# Substitutions in a minibinder against a bacterial abasic site processing protein

The binder covers a patch of a bacterial abasic site processing protein built around a helix near the N-terminus. That helix presents an acidic stretch, two aromatic rings and an asparagine, with loops alongside. The structures and the changes in binding all come from computer modelling of the interface, and none is measured.

Target sequence: MCGRAYSTFSDEELYFRYLNRKIWPWPVETKALEIRPNYNMCPTQTAPVVCVSEGRLCVLPMRWGLVPGWAKSVKDADKYSMINARSEEIAEKRSYKAALQKRRCIVPVSGFFEWKREAGANKRPFAVSLKGEPIMGIAGIYEHWVSKESEEVVDSFALVTTAANSFMKEIHDRMPVILGEEDEEGWLDPANSDPASVVKFMKSCPSEWLDSYEVSKAVNSPRNNSPQVLLKLSA

Starting binder, 84 residues: MSEDEEVFAEFLKRRLGVDLEEFEEILRAYREFKREVPEGSREVEVGGKRLRITLYEERPRYPRKDNVLPFYLEGVYLSVELLN

Each candidate is compared with its parent, the best design up to that point. Substitutions are always in the binder, and residues written like Tyr15 belong to the target unless marked as the binder's.

## Candidate 1

The substitution is arginine 15 to glutamine, in the binder's first helix. The arginine hydrogen-bonds to the target's Ser10 and forms a salt bridge with Glu12. Introducing glutamine decreases predicted affinity.

The glutamine makes no steady contact, the pose shifts, and binder Arg14 loses its salt bridge to Asp11. A positive charge probably helps position the helix against this acidic stretch.

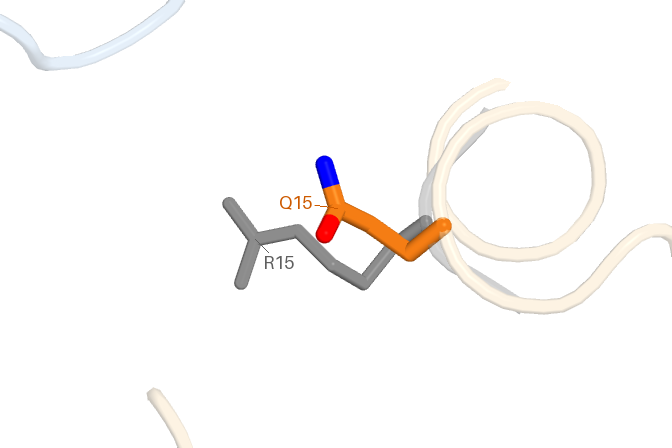
Arginine 15 to glutamine, with the old binder laid onto the new pose, the old side chain gray and the new one orange; target residues, blue in close-ups, are too distant to appear here. Throughout, dashed lines are the polar contacts of just the one model drawn; the discussion ignores those that don't recur across predictions.

## Candidate 2

Tyrosine 72 to tryptophan changes the third strand, where the tyrosine makes a backbone hydrogen bond to Asn20 and rests against Asn20, Arg21 and Lys22. If tested, this candidate should come out behind the parent.

The model cannot place it confidently. The larger, rigid ring may fit poorly where the strand approaches the target.

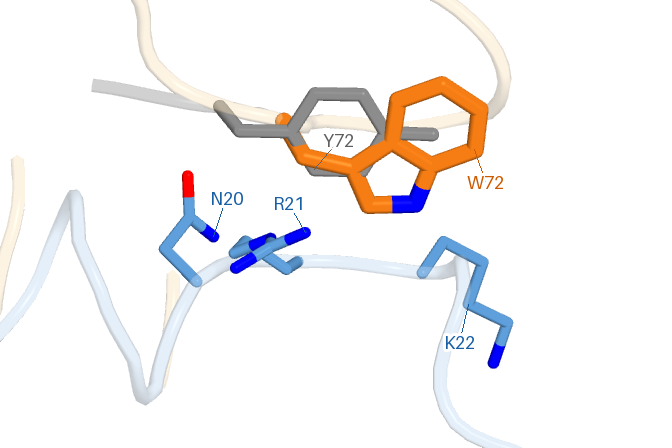
Tyrosine 72 to tryptophan, with the target's Asn20, Arg21 and Lys22.

## Candidate 3

Valine 7 to leucine alters a first-helix residue lying against Tyr15 and Lys31. Predicted affinity after this substitution is reduced.

Leucine keeps both contacts and also reaches Thr30 and Ala32, but the pose shifts. Binder Glu3 leaves Thr30 and binder Arg14 loses Glu12, although binder Asp4 gains polar contacts. Leucine's shape may force a less favorable seating of the helix.

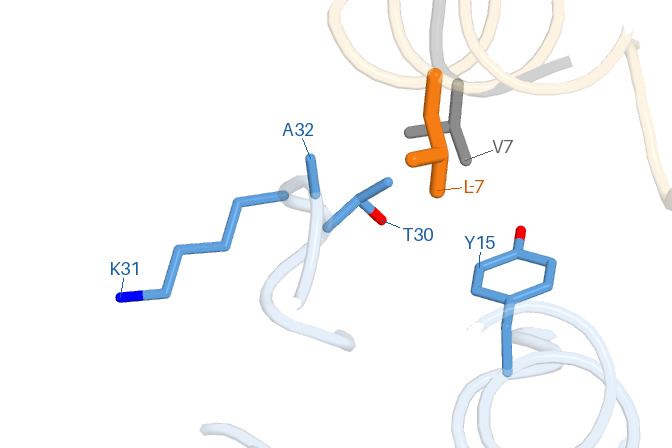
Valine 7 to leucine, with the target's Tyr15, Thr30, Lys31 and Ala32.

## Candidate 4

This candidate combines arginine 61 to asparagine, arginine 64 to serine and tyrosine 72 to glutamate. The loop arginines pair with Glu133 and Glu13 respectively and hydrogen-bond to target backbone, while the tyrosine sits by Asn20. Introducing the set sharply decreases predicted affinity.

No reliable pose emerges. Removing positive charges and adding a negative one plausibly suits this acidic surface badly, but the individual effects are inseparable.

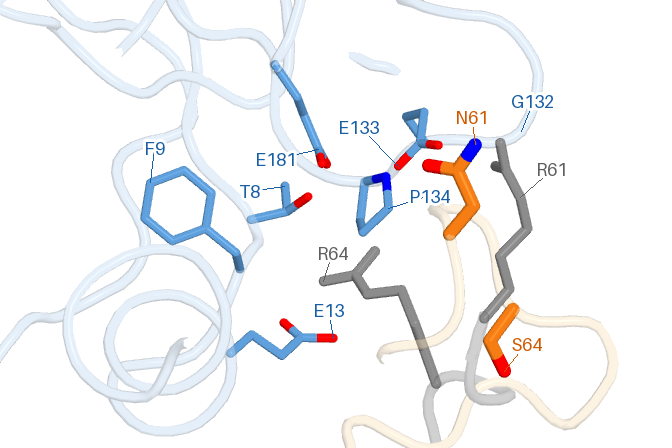
Arginine 64 to serine and arginine 61 to asparagine, laid onto the earlier pose, with target residues including Thr8, Glu13, Glu133 and Pro134.

## Candidate 5

Here the substitutions are valine 7 to isoleucine, glutamate 24 to arginine and tyrosine 72 to arginine. The valine touches Tyr15 and Lys31, the tyrosine touches Asn20 through Lys22, and the second-helix glutamate has no steady partner. If tested, the candidate should finish ahead, so it becomes the parent.

Isoleucine adds Ala32 to valine's contacts, perhaps helped by keeping the same beta branching. Binder Arg72 retains the backbone bond to Asn20 and reaches Ile23, while binder Arg24 makes no steady contact. Binder Glu3 gains a hydrogen bond to Thr30. Any of the three substitutions could contribute.

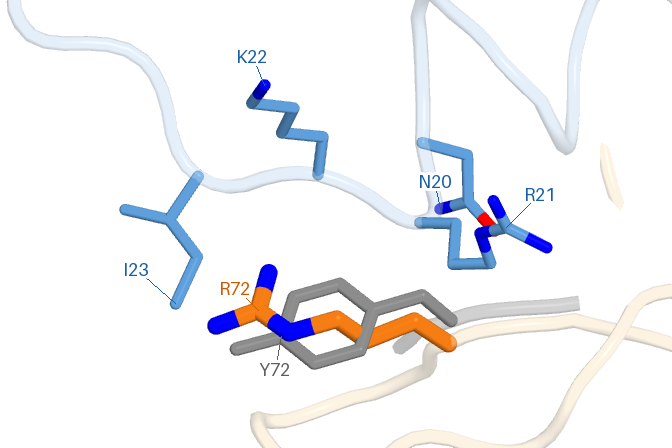
Tyrosine 72 to arginine, with the target's Asn20, Arg21, Lys22 and Ile23.

## Candidate 6

Phenylalanine 11 to alanine comes with arginine 15 to glutamine and arginine 72 to glutamine. The first-helix ring lies against Glu12 and Tyr15, and the arginines engage Ser10 and Glu12, and Asn20 and Ile23, respectively. Predicted affinity is greatly reduced.

The placement becomes uncertain. Glutamine at 15 is already unfavorable alone in the starting design, and losing the ring probably compounds that.

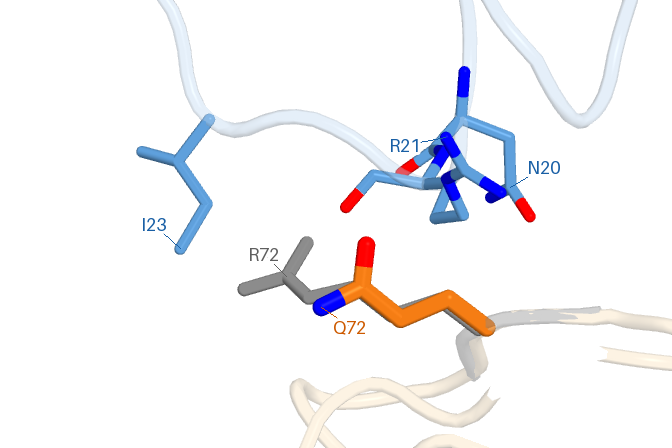
Arginine 72 to glutamine, laid onto the earlier pose, with the target's Asn20, Arg21 and Ile23.

## Candidate 7

The substitutions are arginine 14 to lysine, arginine 59 to glutamine and leucine 69 to alanine. These residues respectively pair with Asp11, bridge from a loop to Glu181, and touch Glu12 from the third strand. Introducing them strongly decreases predicted affinity.

There is no dependable pose. Binder Arg59 sits close to the like-charged Arg21, but any relief from removing it seems outweighed by the combined losses.

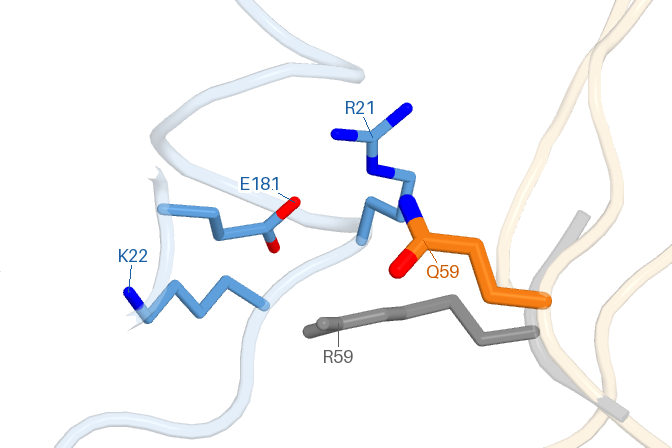
Arginine 59 to glutamine, laid onto the earlier pose, with the target's Arg21, Lys22 and Glu181.

## Candidate 8

This one has aspartate 19 to serine, leucine 27 to isoleucine and arginine 61 to aspartate. Only the arginine has a steady partner, Glu133. If tested, it should come out about level with the parent, which stays.

None of the new residues holds a target contact. Tolerating a charge reversal suggests that the Glu133 salt bridge contributes little.

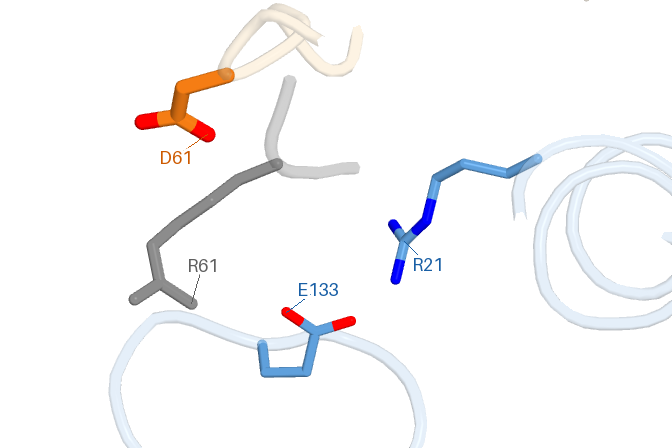
Arginine 61 to aspartate, with the target's Arg21 and Glu133.

## Candidate 9

Aspartate 4 to asparagine joins phenylalanine 11 to leucine and arginine 61 to lysine. The aspartate grazes Tyr15, Asn20 and Thr30, the ring meets Glu12 and Tyr15, and the arginine pairs with Glu133. Predicted affinity falls steeply.

The model finds no convincing pose. Since position 61 appears tolerant, the lost aromatic surface against Tyr15 is a reasonable suspect, though it is not isolated.

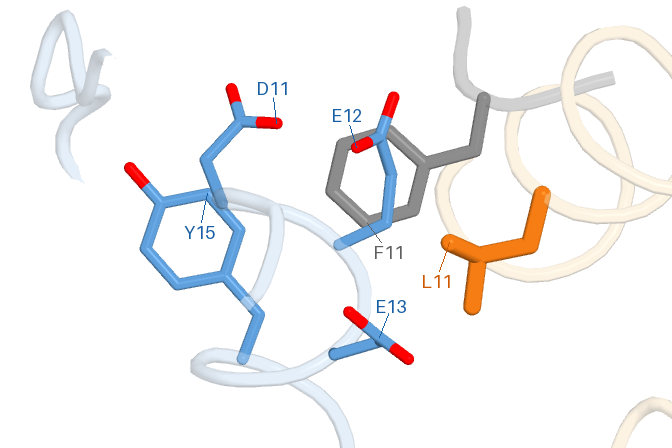
Phenylalanine 11 to leucine, with the target's Asp11, Glu12, Glu13 and Tyr15.

## Candidate 10

Phenylalanine 71 to proline replaces a third-strand ring that rests on Tyr15 and Asn20. Introducing proline greatly decreases predicted affinity.

The binder can no longer be placed with confidence. Proline removes both the ring and a backbone NH, so it may cost packing and also distort the strand beside the bond to Asn20.

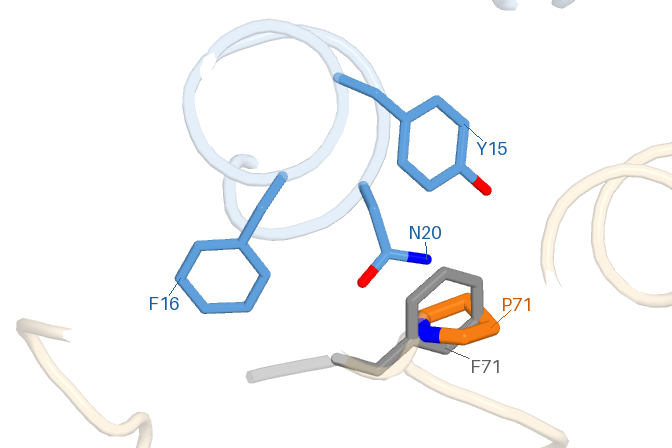
Phenylalanine 71 to proline, with the target's Tyr15, Phe16 and Asn20.

## Candidate 11

Aspartate 4 to valine changes a first-helix residue that only brushes Tyr15, Asn20 and Thr30. If tested, it should come out ahead, and valine is carried forward.

Valine itself just skims Tyr15 and Asn20. Elsewhere, binder Arg14 regains Glu12 and binder Ile7 loses Ala32. The contacts don't clearly explain the gain, though a nonpolar group may be easier than a carboxylate to shelter beside Tyr15.

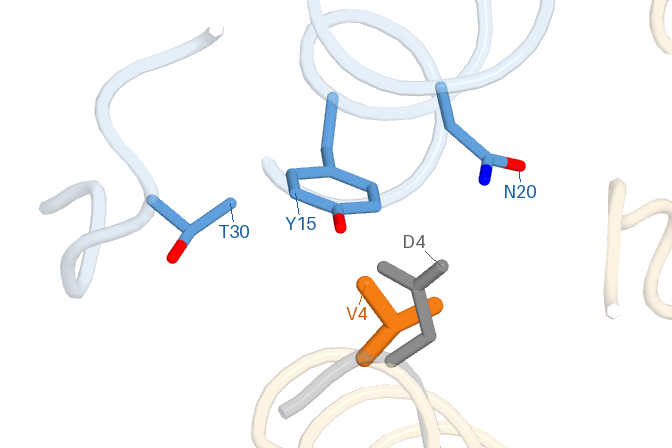
Aspartate 4 to valine, with the target's Tyr15, Asn20 and Thr30.

## Candidate 12

The substitutions are glutamate 10 to leucine, arginine 61 to aspartate and aspartate 66 to glutamate. The arginine lies against Glu133 and pairs with it, while positions 10 (first helix) and 66 (loop) lack steady contacts. Predicted affinity improves, and all three enter the parent.

The leucine lightly touches Ala32, and the other two have no steady partner. Binder Arg14 loses Glu12 again. A small nonpolar contact might help, but the contacts leave this result largely unexplained.

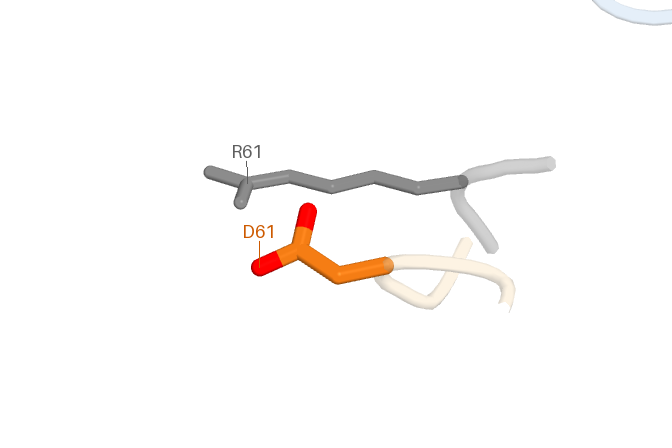
Arginine 61 to aspartate, with the old binder laid onto the new pose and no target residue near enough to draw.

## Candidate 13

Glutamate 3 to aspartate accompanies leucine 10 to phenylalanine and arginine 64 to lysine. The glutamate hydrogen-bonds to Thr30, the leucine grazes Ala32, and the arginine pairs with Glu13 while leaning on Pro134. Introducing these decreases predicted affinity.

Aspartate keeps the Thr30 bond, but neither phenylalanine nor lysine holds a contact. Charge alone may be insufficient at 64, where arginine's broad guanidinium group could serve both partners.

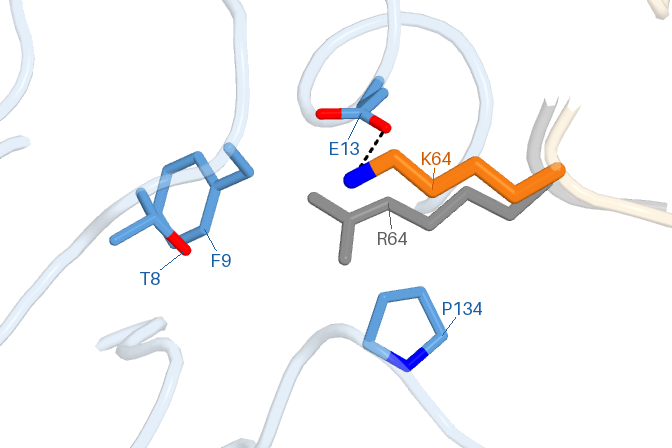
Arginine 64 to lysine, with the target's Thr8, Phe9, Glu13 and Pro134.

## Candidate 14

This candidate carries glutamate 3 to proline, isoleucine 7 to glycine and tyrosine 77 to glutamate. The glutamate bonds to Thr30, and the isoleucine touches Tyr15, Thr30 and Lys31. The fourth-strand tyrosine lies along Arg21 and hydrogen-bonds to its backbone. If tested, the candidate should finish far behind.

Its pose is unresolved. Several contacting side chains disappear together, and glycine may also loosen the helix.

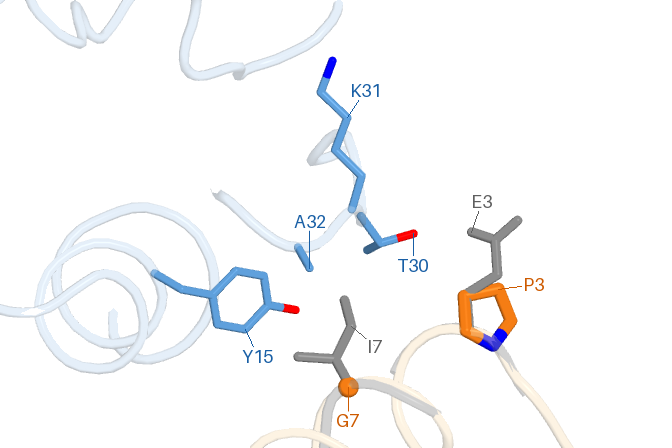
Isoleucine 7 to glycine and glutamate 3 to proline, laid onto the earlier pose, with the target's Tyr15, Thr30, Lys31 and Ala32.

## Candidate 15

Arginine 72 to glutamate replaces a residue that lies against Asn20 and hydrogen-bonds with it, backbone included. Predicted affinity is sharply reduced.

No trustworthy pose remains. Glutamate could make the same backbone bond, so the side chain seems responsible. Negative charge may be unwelcome here, although the nearby Arg21 and Lys22 make simple repulsion an incomplete explanation.

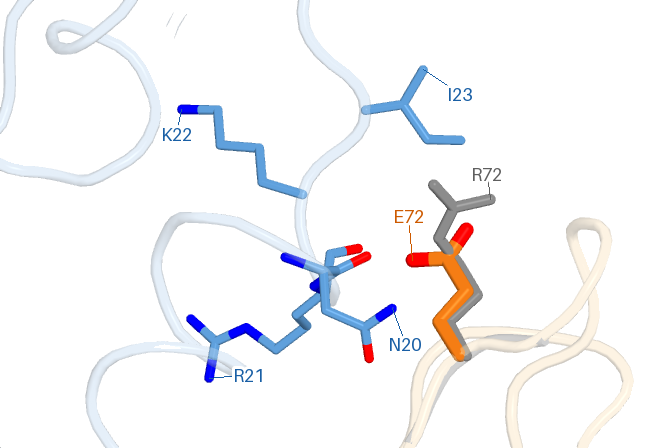
Arginine 72 to glutamate, laid onto the earlier pose, with the target's Asn20, Arg21, Lys22 and Ile23.

## Candidate 16

Arginine 14 to glutamate comes with arginine 15 to glutamate and arginine 59 to phenylalanine. The first pairs with Asp11, the second now only skirts Ser10, Glu12 and Glu13, and the third bridges to Glu181 beside Arg21. Introducing the set greatly decreases predicted affinity.

The model settles on no pose. The new carboxylates would face the target's acidic stretch, and phenylalanine cannot form the Glu181 salt bridge.

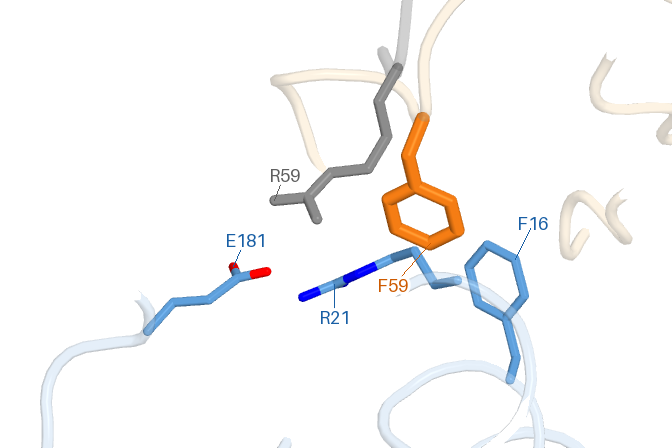
Arginine 59 to phenylalanine, laid onto the earlier pose, with the target's Phe16, Arg21 and Glu181.

## What this target wants from a binder

The best design is candidate 12, with a confidently modelled interface and much better predicted binding than the start. It carries binder Val4, Ile7, Leu10, Arg24, Asp61, Glu66 and Arg72.

Final sequence: MSEVEEIFALFLKRRLGVDLEEFREILRAYREFKREVPEGSREVEVGGKRLRITLYEERPDYPRKENVLPFRLEGVYLSVELLN

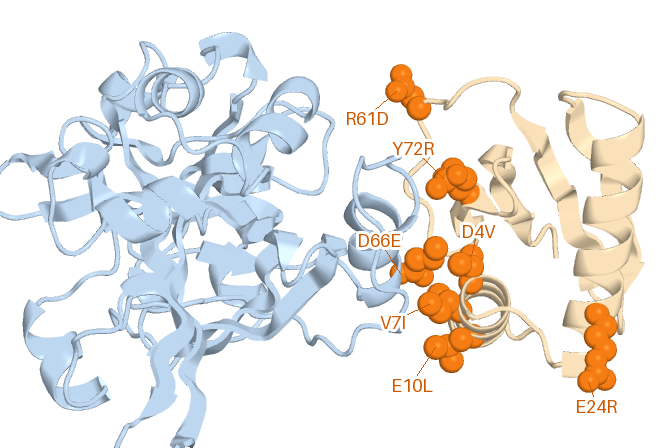
The final complex, with the target pale blue, the binder pale orange and side chains that differ from the start as orange spheres.

The predictions favor nonpolar cover for the target's aromatic pair. Binder Ile7, Phe11 and Phe71 surround Tyr15, while binder Tyr62 and Pro70 meet Phe16. At the edges, binder Arg72 hydrogen-bonds with Asn20, binder Tyr77 with the backbone of Arg21, and binder Glu3 with Thr30.

They also favor arginines facing the acidic residues: binder Arg14 to Asp11, binder Arg64 to Glu13 and binder Arg59 to Glu181, with binder Arg15 nearby. Support for positions 11, 14, 59, 64 and 77 comes from combined substitutions, so their individual importance is less certain. Valine is preferred to aspartate at 4, and the salt bridge from 61 appears dispensable.

The substitutions to avoid, on these predictions, are glutamine at 15, leucine at 7, proline at 71, and tryptophan or glutamate at 72, each unfavorable alone. Acidic side chains facing Asp11 through Glu13 and the loss of aromatic rings against Tyr15 also look risky.